Researcher: The binder covers a patch of strands and loops, edged by a short helix, on a putative Fe-Mo cluster-binding NifX family protein from Desulfallaceae.

The target is: MKIALPHEYGYINQHFGRSKEFIIVELDEGQIANKRIVSAEQLQHNHEGLAGLLKGEQVDTVIVGGIGARALEPLKANGMQVVTGVSGKIDEVVIKFARGQLPTGSEACCSHHHGEHGHGCSH

The starting nanobody, numbered sequentially rather than by an antibody scheme, is: QVQLVESGGGLVQPGGSLRLSCAASRSISSNNAAGWYRQAPGKERESVASHTPNGLELYADSVKGRFTISRDNAKNTVYLQMNSLKPEDTAVYYCTTYDPSTKRPSWGQGTQVTVSS

Computed backbone of the complex, before any changes:
């Protein structure tokens, strides 16, 4: 299984749509079999482009901090599971996910209030 | 405030090796990430290697298996061992560290690596 995490200096980037890079981790029976950096440098705020990048890497699950509904929808449409509301060091998050210890929520964190495009979520 | 100074760049033939060093002006906490980025002329700066706070080593696909990041905490130094160099590795290489307490990265001035026959 392959997971993707938006990455910033060893931590999960809390803004999925602004992330310049992702860590792709391949898990085999709960163990890290492979890990690498994938650039998203020219894809900021391009929600379909980001989903296409991760689909092309054969990602099964995306683990994020904040994510807006417009970014979340293309990921789900491409058959990826999304785990939201996650923060912290990449390696700790990967271990928790492999042990089934992360929350399983997939809702967008942004408010559905009209006219609100808050930066507390990756949008 | 940490100052970072890179060294070890230069001109090398394809297939050659270089070892970059990044000396920090003071001790770097084990909780600080360290990394190497590069920028070729006319291109965006890209991540090459990262050493996470808990010691995970991460590499771009283009350098995986050829480059190795390491740290020597006793010398306050971060290294990038570059083997099997290719012309497409030609760039200015930057060292960076990230201190979560300040939430700001520190960057070196860069060292030029040129791979040419």

How do they meet?

Modeller: All structures and outcomes here come from computation, not experiment. The binder's CDR2 lies along the target strand carrying K35 and I37 and reaches D91 in the helix. CDR1 and CDR3 meet the target's Y9 and Y11 loop.

Researcher: Tell me what P105G in the binder does to affinity.

Modeller: It lowers predicted affinity sharply. In CDR3, P105 rests against the target's Y9, whereas the variant has no reliable docking arrangement. Glycine probably costs both ring packing and loop rigidity.

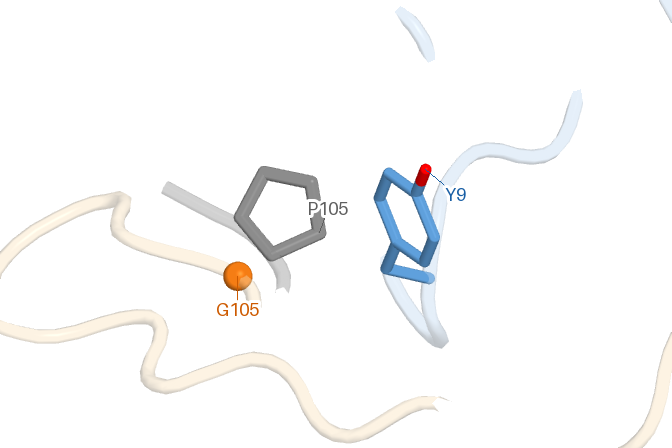
P105G is overlaid on the earlier pose near target Y9, with the old side chain gray, the new residue orange and the target blue. Dashes in these pictures mark polar contacts in a single prediction; the text goes by what most predictions agree on, which may be fewer bonds.

Researcher: Would you expect L58N with T96R to destabilise the complex?

Modeller: Yes, severely, and the model cannot place the binder with confidence. In CDR2, L58 nestles against target I23, K35 and I37, while T96 in CDR3 only grazes target Y9. Polar asparagine may suit that greasy patch poorly, but arginine could also be responsible.

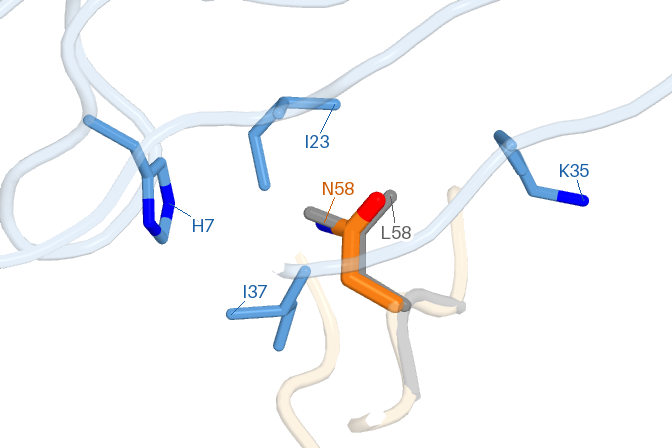
L58N is overlaid on the earlier pose beside target H7, I23, K35 and I37.

Researcher: Is the binder worse after A33V than the best design so far?

Modeller: Yes, it is predicted to bind much worse, with no dependable pose. A33 in CDR1 sets its methyl against target Y9. Valine branches right beside the backbone, which may be awkward here.

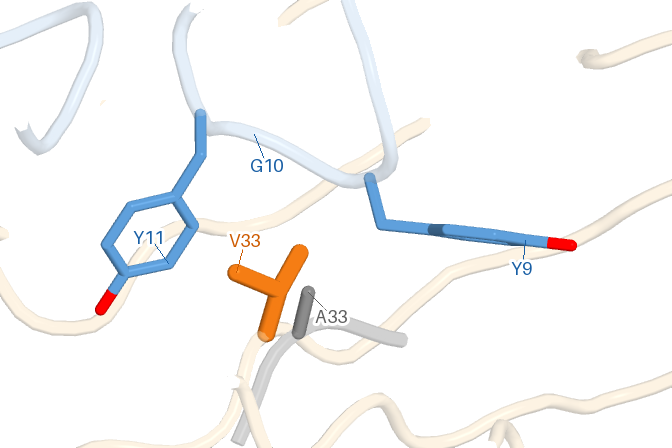
A33V is shown with target Y9, G10 and Y11.

Researcher: Does Y59I improve or worsen binding?

Modeller: It worsens predicted binding greatly, leaving the docking uncertain. Y59 in CDR2 forms a backbone-to-backbone hydrogen bond with target I37. Isoleucine could make that bond too, so the contact alone does not explain the loss.

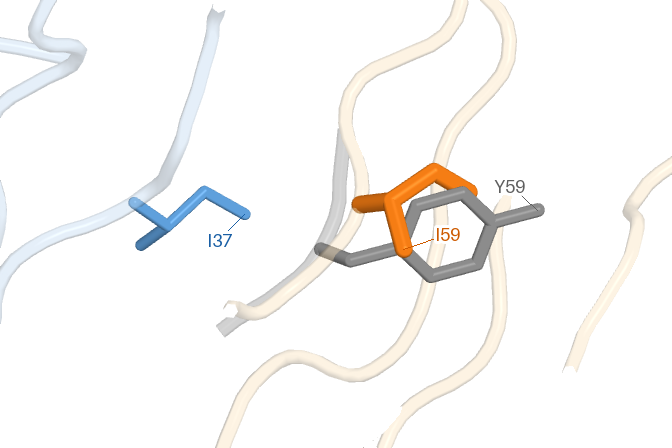
Y59I is shown with target I37.

Researcher: What do L56Y and P105K together do to affinity?

Modeller: Predicted affinity falls steeply, and no convincing pose emerges. L56 in CDR2 lies against target K35 and D91, where tyrosine may be too bulky. However, losing the proline beside target Y9 could suffice, as the glycine variant suggests.

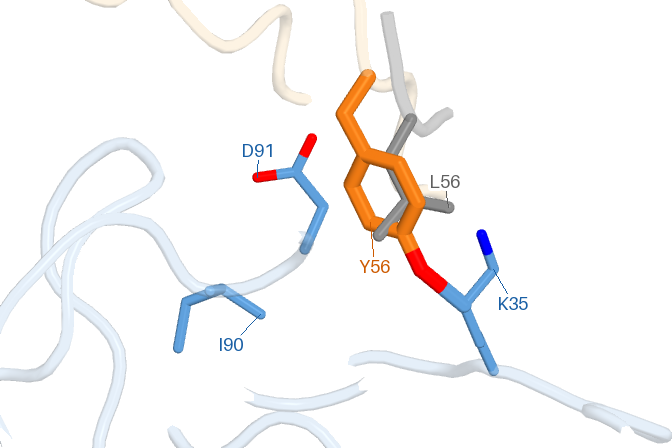
L56Y is shown with target K35, I90 and D91.

Researcher: Would N54F with L58F destabilise the complex?

Modeller: Yes, it is likely much less stable, and its geometry is unresolved. N54 in CDR2 hydrogen-bonds to target D91 and E92, which a phenyl ring cannot do. A ring at binder position 58 might also crowd target I23 and I37. The effects cannot be separated.

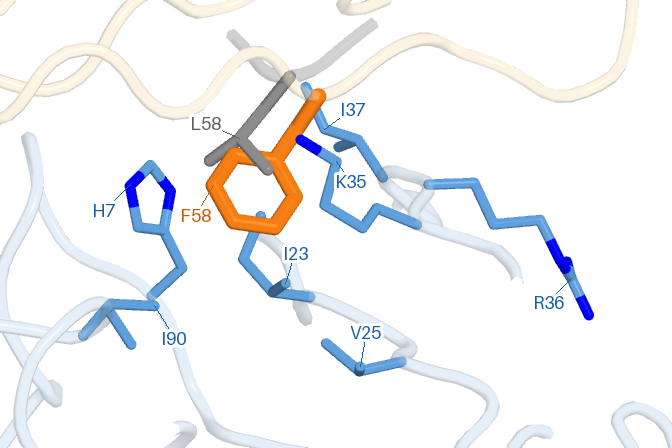
L58F is shown with target H7, I23, V25, K35, R36, I37 and I90.

Researcher: Is the binder worse with L56A and Y59D?

Modeller: Yes, far worse in the prediction, with no settled placement. Alanine offers less surface to target K35 and D91, while aspartate may disturb the backbone pairing with target I37. Either could matter.

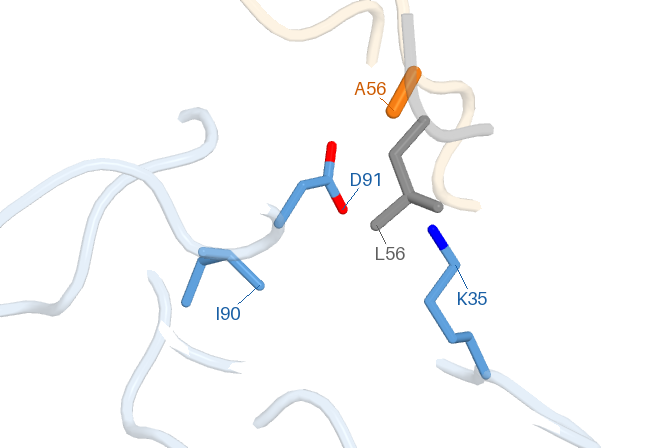
L56A is shown with target K35, I90 and D91.

Researcher: Does N31D help or hurt binding?

Modeller: Neither; it looks neutral in the model. N31 in CDR1 only brushes target Y11 and K89. Aspartate adds a salt bridge to K89 and a backbone hydrogen bond to Y11, and binder W107 meets target Y9. Competition from water may offset the polar gains. The starting design stays.

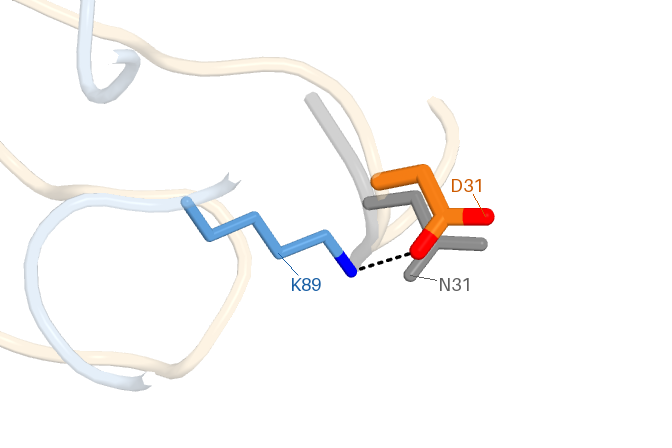
N31D is shown with target K89.

Researcher: Tell me what L56M does to affinity.

Modeller: It raises predicted affinity, making this the best design so far. Methionine keeps leucine's packing against target K35 and D91, and neighbouring binder E57 gains a backbone hydrogen bond to K35. The flexible, unbranched side chain may let CDR2 settle more comfortably.

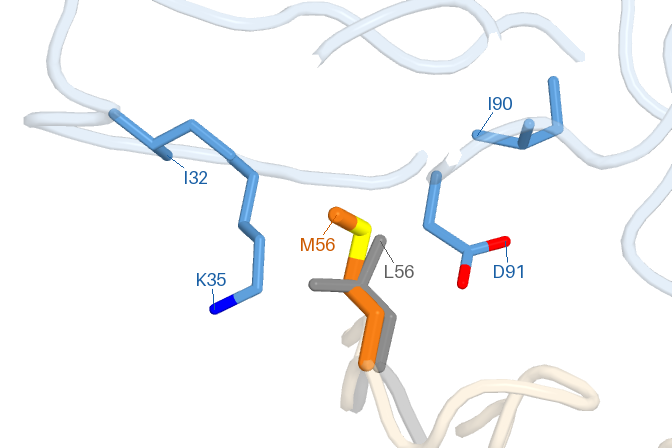
L56M is shown with target I32, K35, I90 and D91.

Researcher: Keeping M56, would you expect L58M with Y59V to destabilise the complex?

Modeller: Yes, the computed loss is large, and no trustworthy pose remains. Both residues are still hydrophobic, so that alone seems insufficient along target I23, K35 and I37. Valine resembles the isoleucine already tried at binder position 59, so methionine need not be the cause.

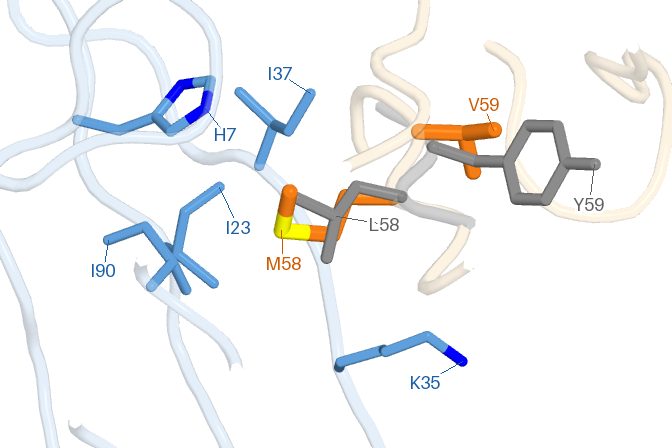
L58M and Y59V are shown with target H7, I23, K35, I37 and I90.

Researcher: Does S50K make a worse binder than the best design so far?

Modeller: Yes, predicted binding is much worse. S50 in CDR2 hardly reaches target H7 and I37. Lysine presses against both and forms a salt bridge with target E21. Those contacts do not explain the decline, though partly burying a long, charged side chain might.

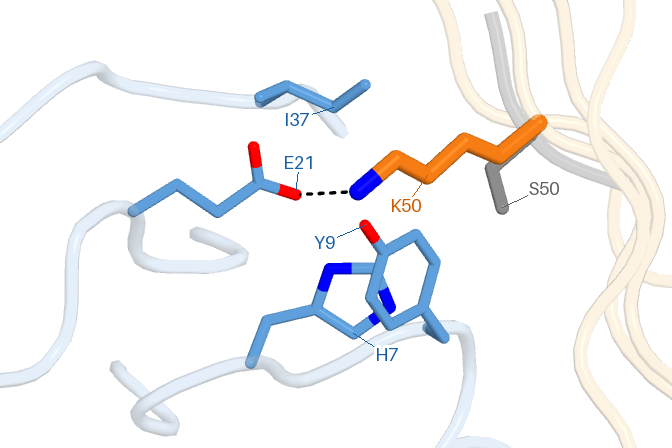
S50K is shown with target H7, Y9, E21 and I37.

Researcher: Do L58V and Y59I together improve or worsen binding?

Modeller: They worsen it greatly in the model, which finds no credible docking. Valine has less reach than leucine toward target I23, K35 and I37. But Y59I was already damaging alone, so valine's share is unknown.

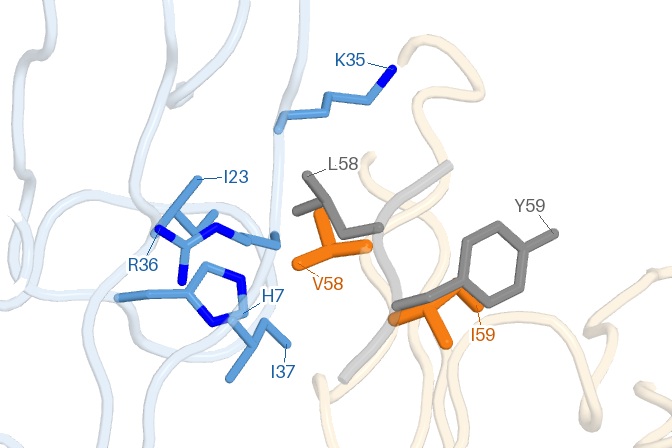
L58V and Y59I are shown with target H7, I23, K35, R36 and I37.

Researcher: What do A33S and N54G do to affinity?

Modeller: They raise predicted affinity, and both join M56 in the best design so far. Serine trades alanine's packing on target Y9 for a hydrogen bond to its backbone. Glycine gives up asparagine's packing on target D91 and bond to E92, but bonds to D91 through its own backbone. Small residues may allow a closer approach, though neither substitution can take the credit alone.

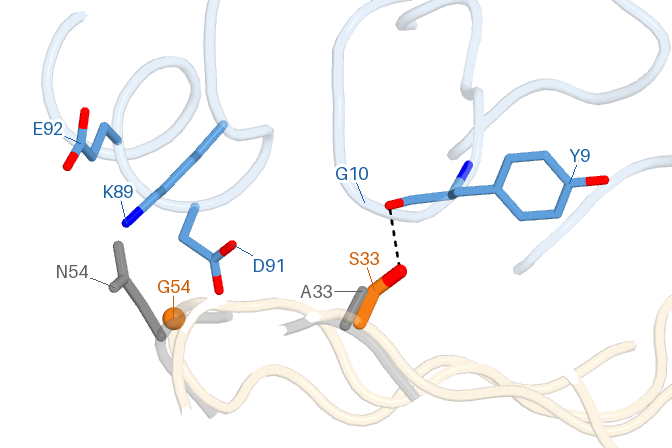
N54G and A33S are shown with target Y9, G10, K89, D91 and E92.

Researcher: On that design, would E57T with D99N destabilise the complex?

Modeller: No, stability likely stays about the same, so neither is kept. In CDR2, E57 now only skims target K35, and threonine makes a backbone hydrogen bond to it, apparently with little benefit. Binder position 99 in CDR3 has no lasting target contact either way.

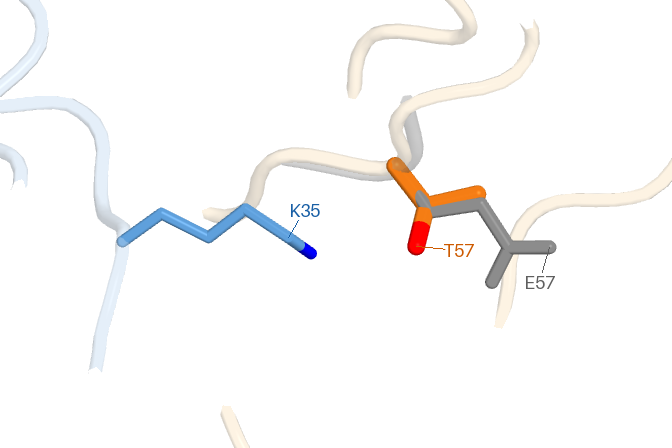
E57T is shown with target K35.

Researcher: Is the binder worse after L58D and Y59F?

Modeller: Yes, it is expected to bind far worse, with no clear pose. Phenylalanine keeps the ring beside the backbone bond to target I37, while aspartate puts a charge where leucine met target I23, K35 and I37. I suspect the charge, but the pair cannot prove it.

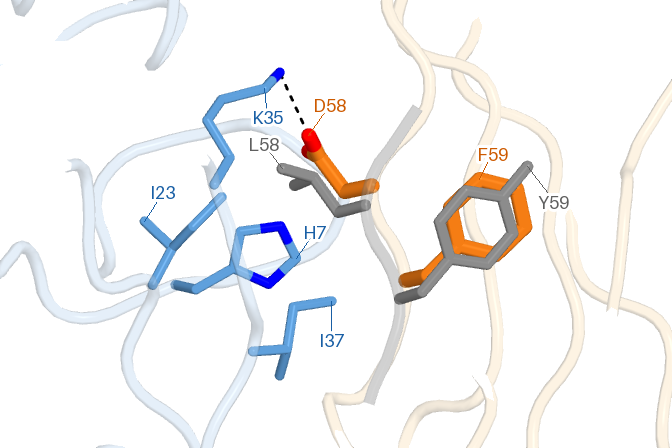
L58D and Y59F are shown with target H7, I23, K35 and I37.

Researcher: Does N32S with E57T improve or worsen binding?

Modeller: Neither; the prediction is about level, and neither is adopted. Binder position 32 in CDR1 makes no persistent target contact before or after. Threonine again turns a faint contact with target K35 into a backbone hydrogen bond.

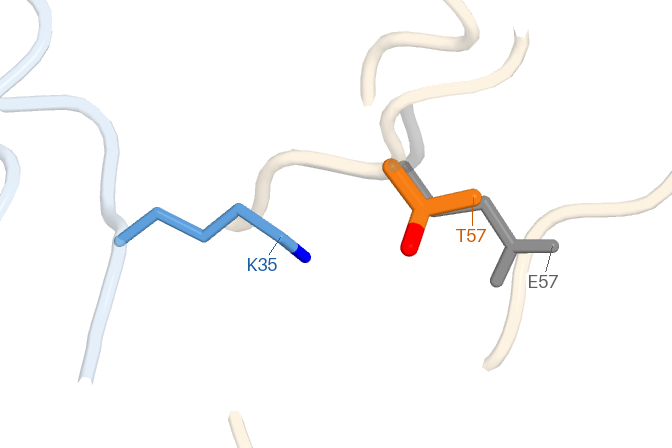
E57T is shown beside target K35.

Researcher: Tell me what T52Y does to affinity.

Modeller: It lowers predicted affinity substantially. T52 in CDR2 sits against target G10 and hydrogen-bonds to D91. Tyrosine loses that bond and spreads over target H7, Y9 and G10. The pose shifts: binder M56 gains target I23 and I90, but binder S33 and Y37 lose their contacts with Y9. The ring probably needs more room than the original pose allows.

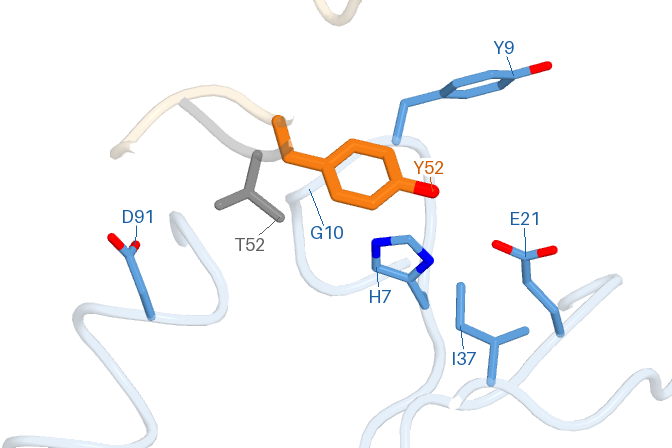
T52Y is shown with target H7, Y9, G10, E21, I37 and D91.

Researcher: Would you expect S33L to destabilise the complex?

Modeller: No, modelled stability barely changes, and serine stays. Leucine replaces the bond to target Y9's backbone with packing against that residue. Binder Y37 loses target Y9, binder P53 loses target Y11, and binder D61 nears the like-charged target E57. Since leucine is tolerated, valine's earlier problem may be shape rather than size, although the surrounding design differs.

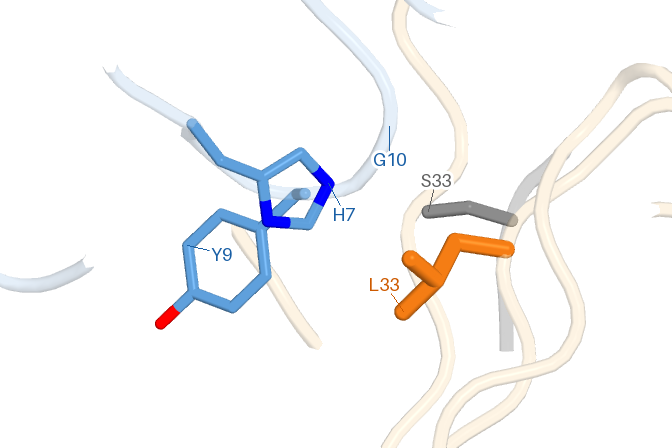
S33L is shown with target H7, Y9 and G10.

Researcher: Which design is best overall?

Modeller: The one carrying A33S, N54G and L56M. It is predicted to bind far better than the start, with moderate confidence in its interface.

Its sequence is: QVQLVESGGGLVQPGGSLRLSCAASRSISSNNSAGWYRQAPGKERESVASHTPGGMELYADSVKGRFTISRDNAKNTVYLQMNSLKPEDTAVYYCTTYDPSTKRPSWGQGTQVTVSS

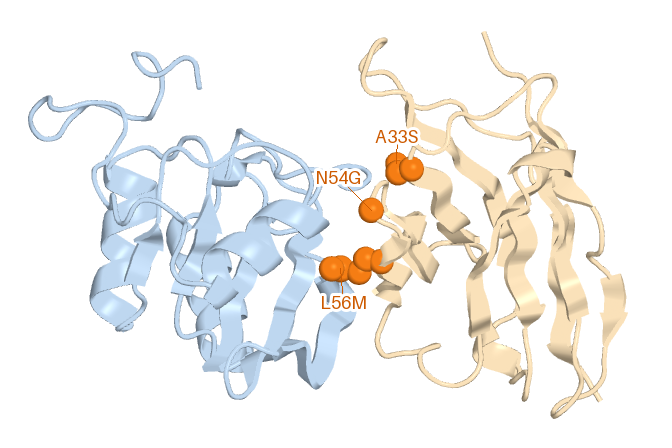
The final complex shows the target in pale blue, the binder in pale orange and the changed side chains as orange spheres.

Researcher: What does this target want from a binder?

Modeller: Along the target's K35 to I37 strand, the predictions favor flexible methionine at binder position 56, leucine at 58 and tyrosine at 59. Every variant changing 58 or 59 fares badly, although 58 is never changed alone. The binder's framework adds a salt bridge from D61 to target R36 and hydrogen bonds from K64 to target N34 and K35.

Near target D91, they favor compact, hydrogen-bonding residues: threonine at binder position 52 and glycine at 54, the latter paired with serine at 33. The target's Y9 and Y11 loop is covered by rings from binder Y37, P53, Y98, P100 and P105, and that last proline looks worth preserving.

They argue against valine at binder position 33, lysine at 50 and tyrosine at 52, and against assuming that an extra salt bridge or hydrogen bond will strengthen predicted binding.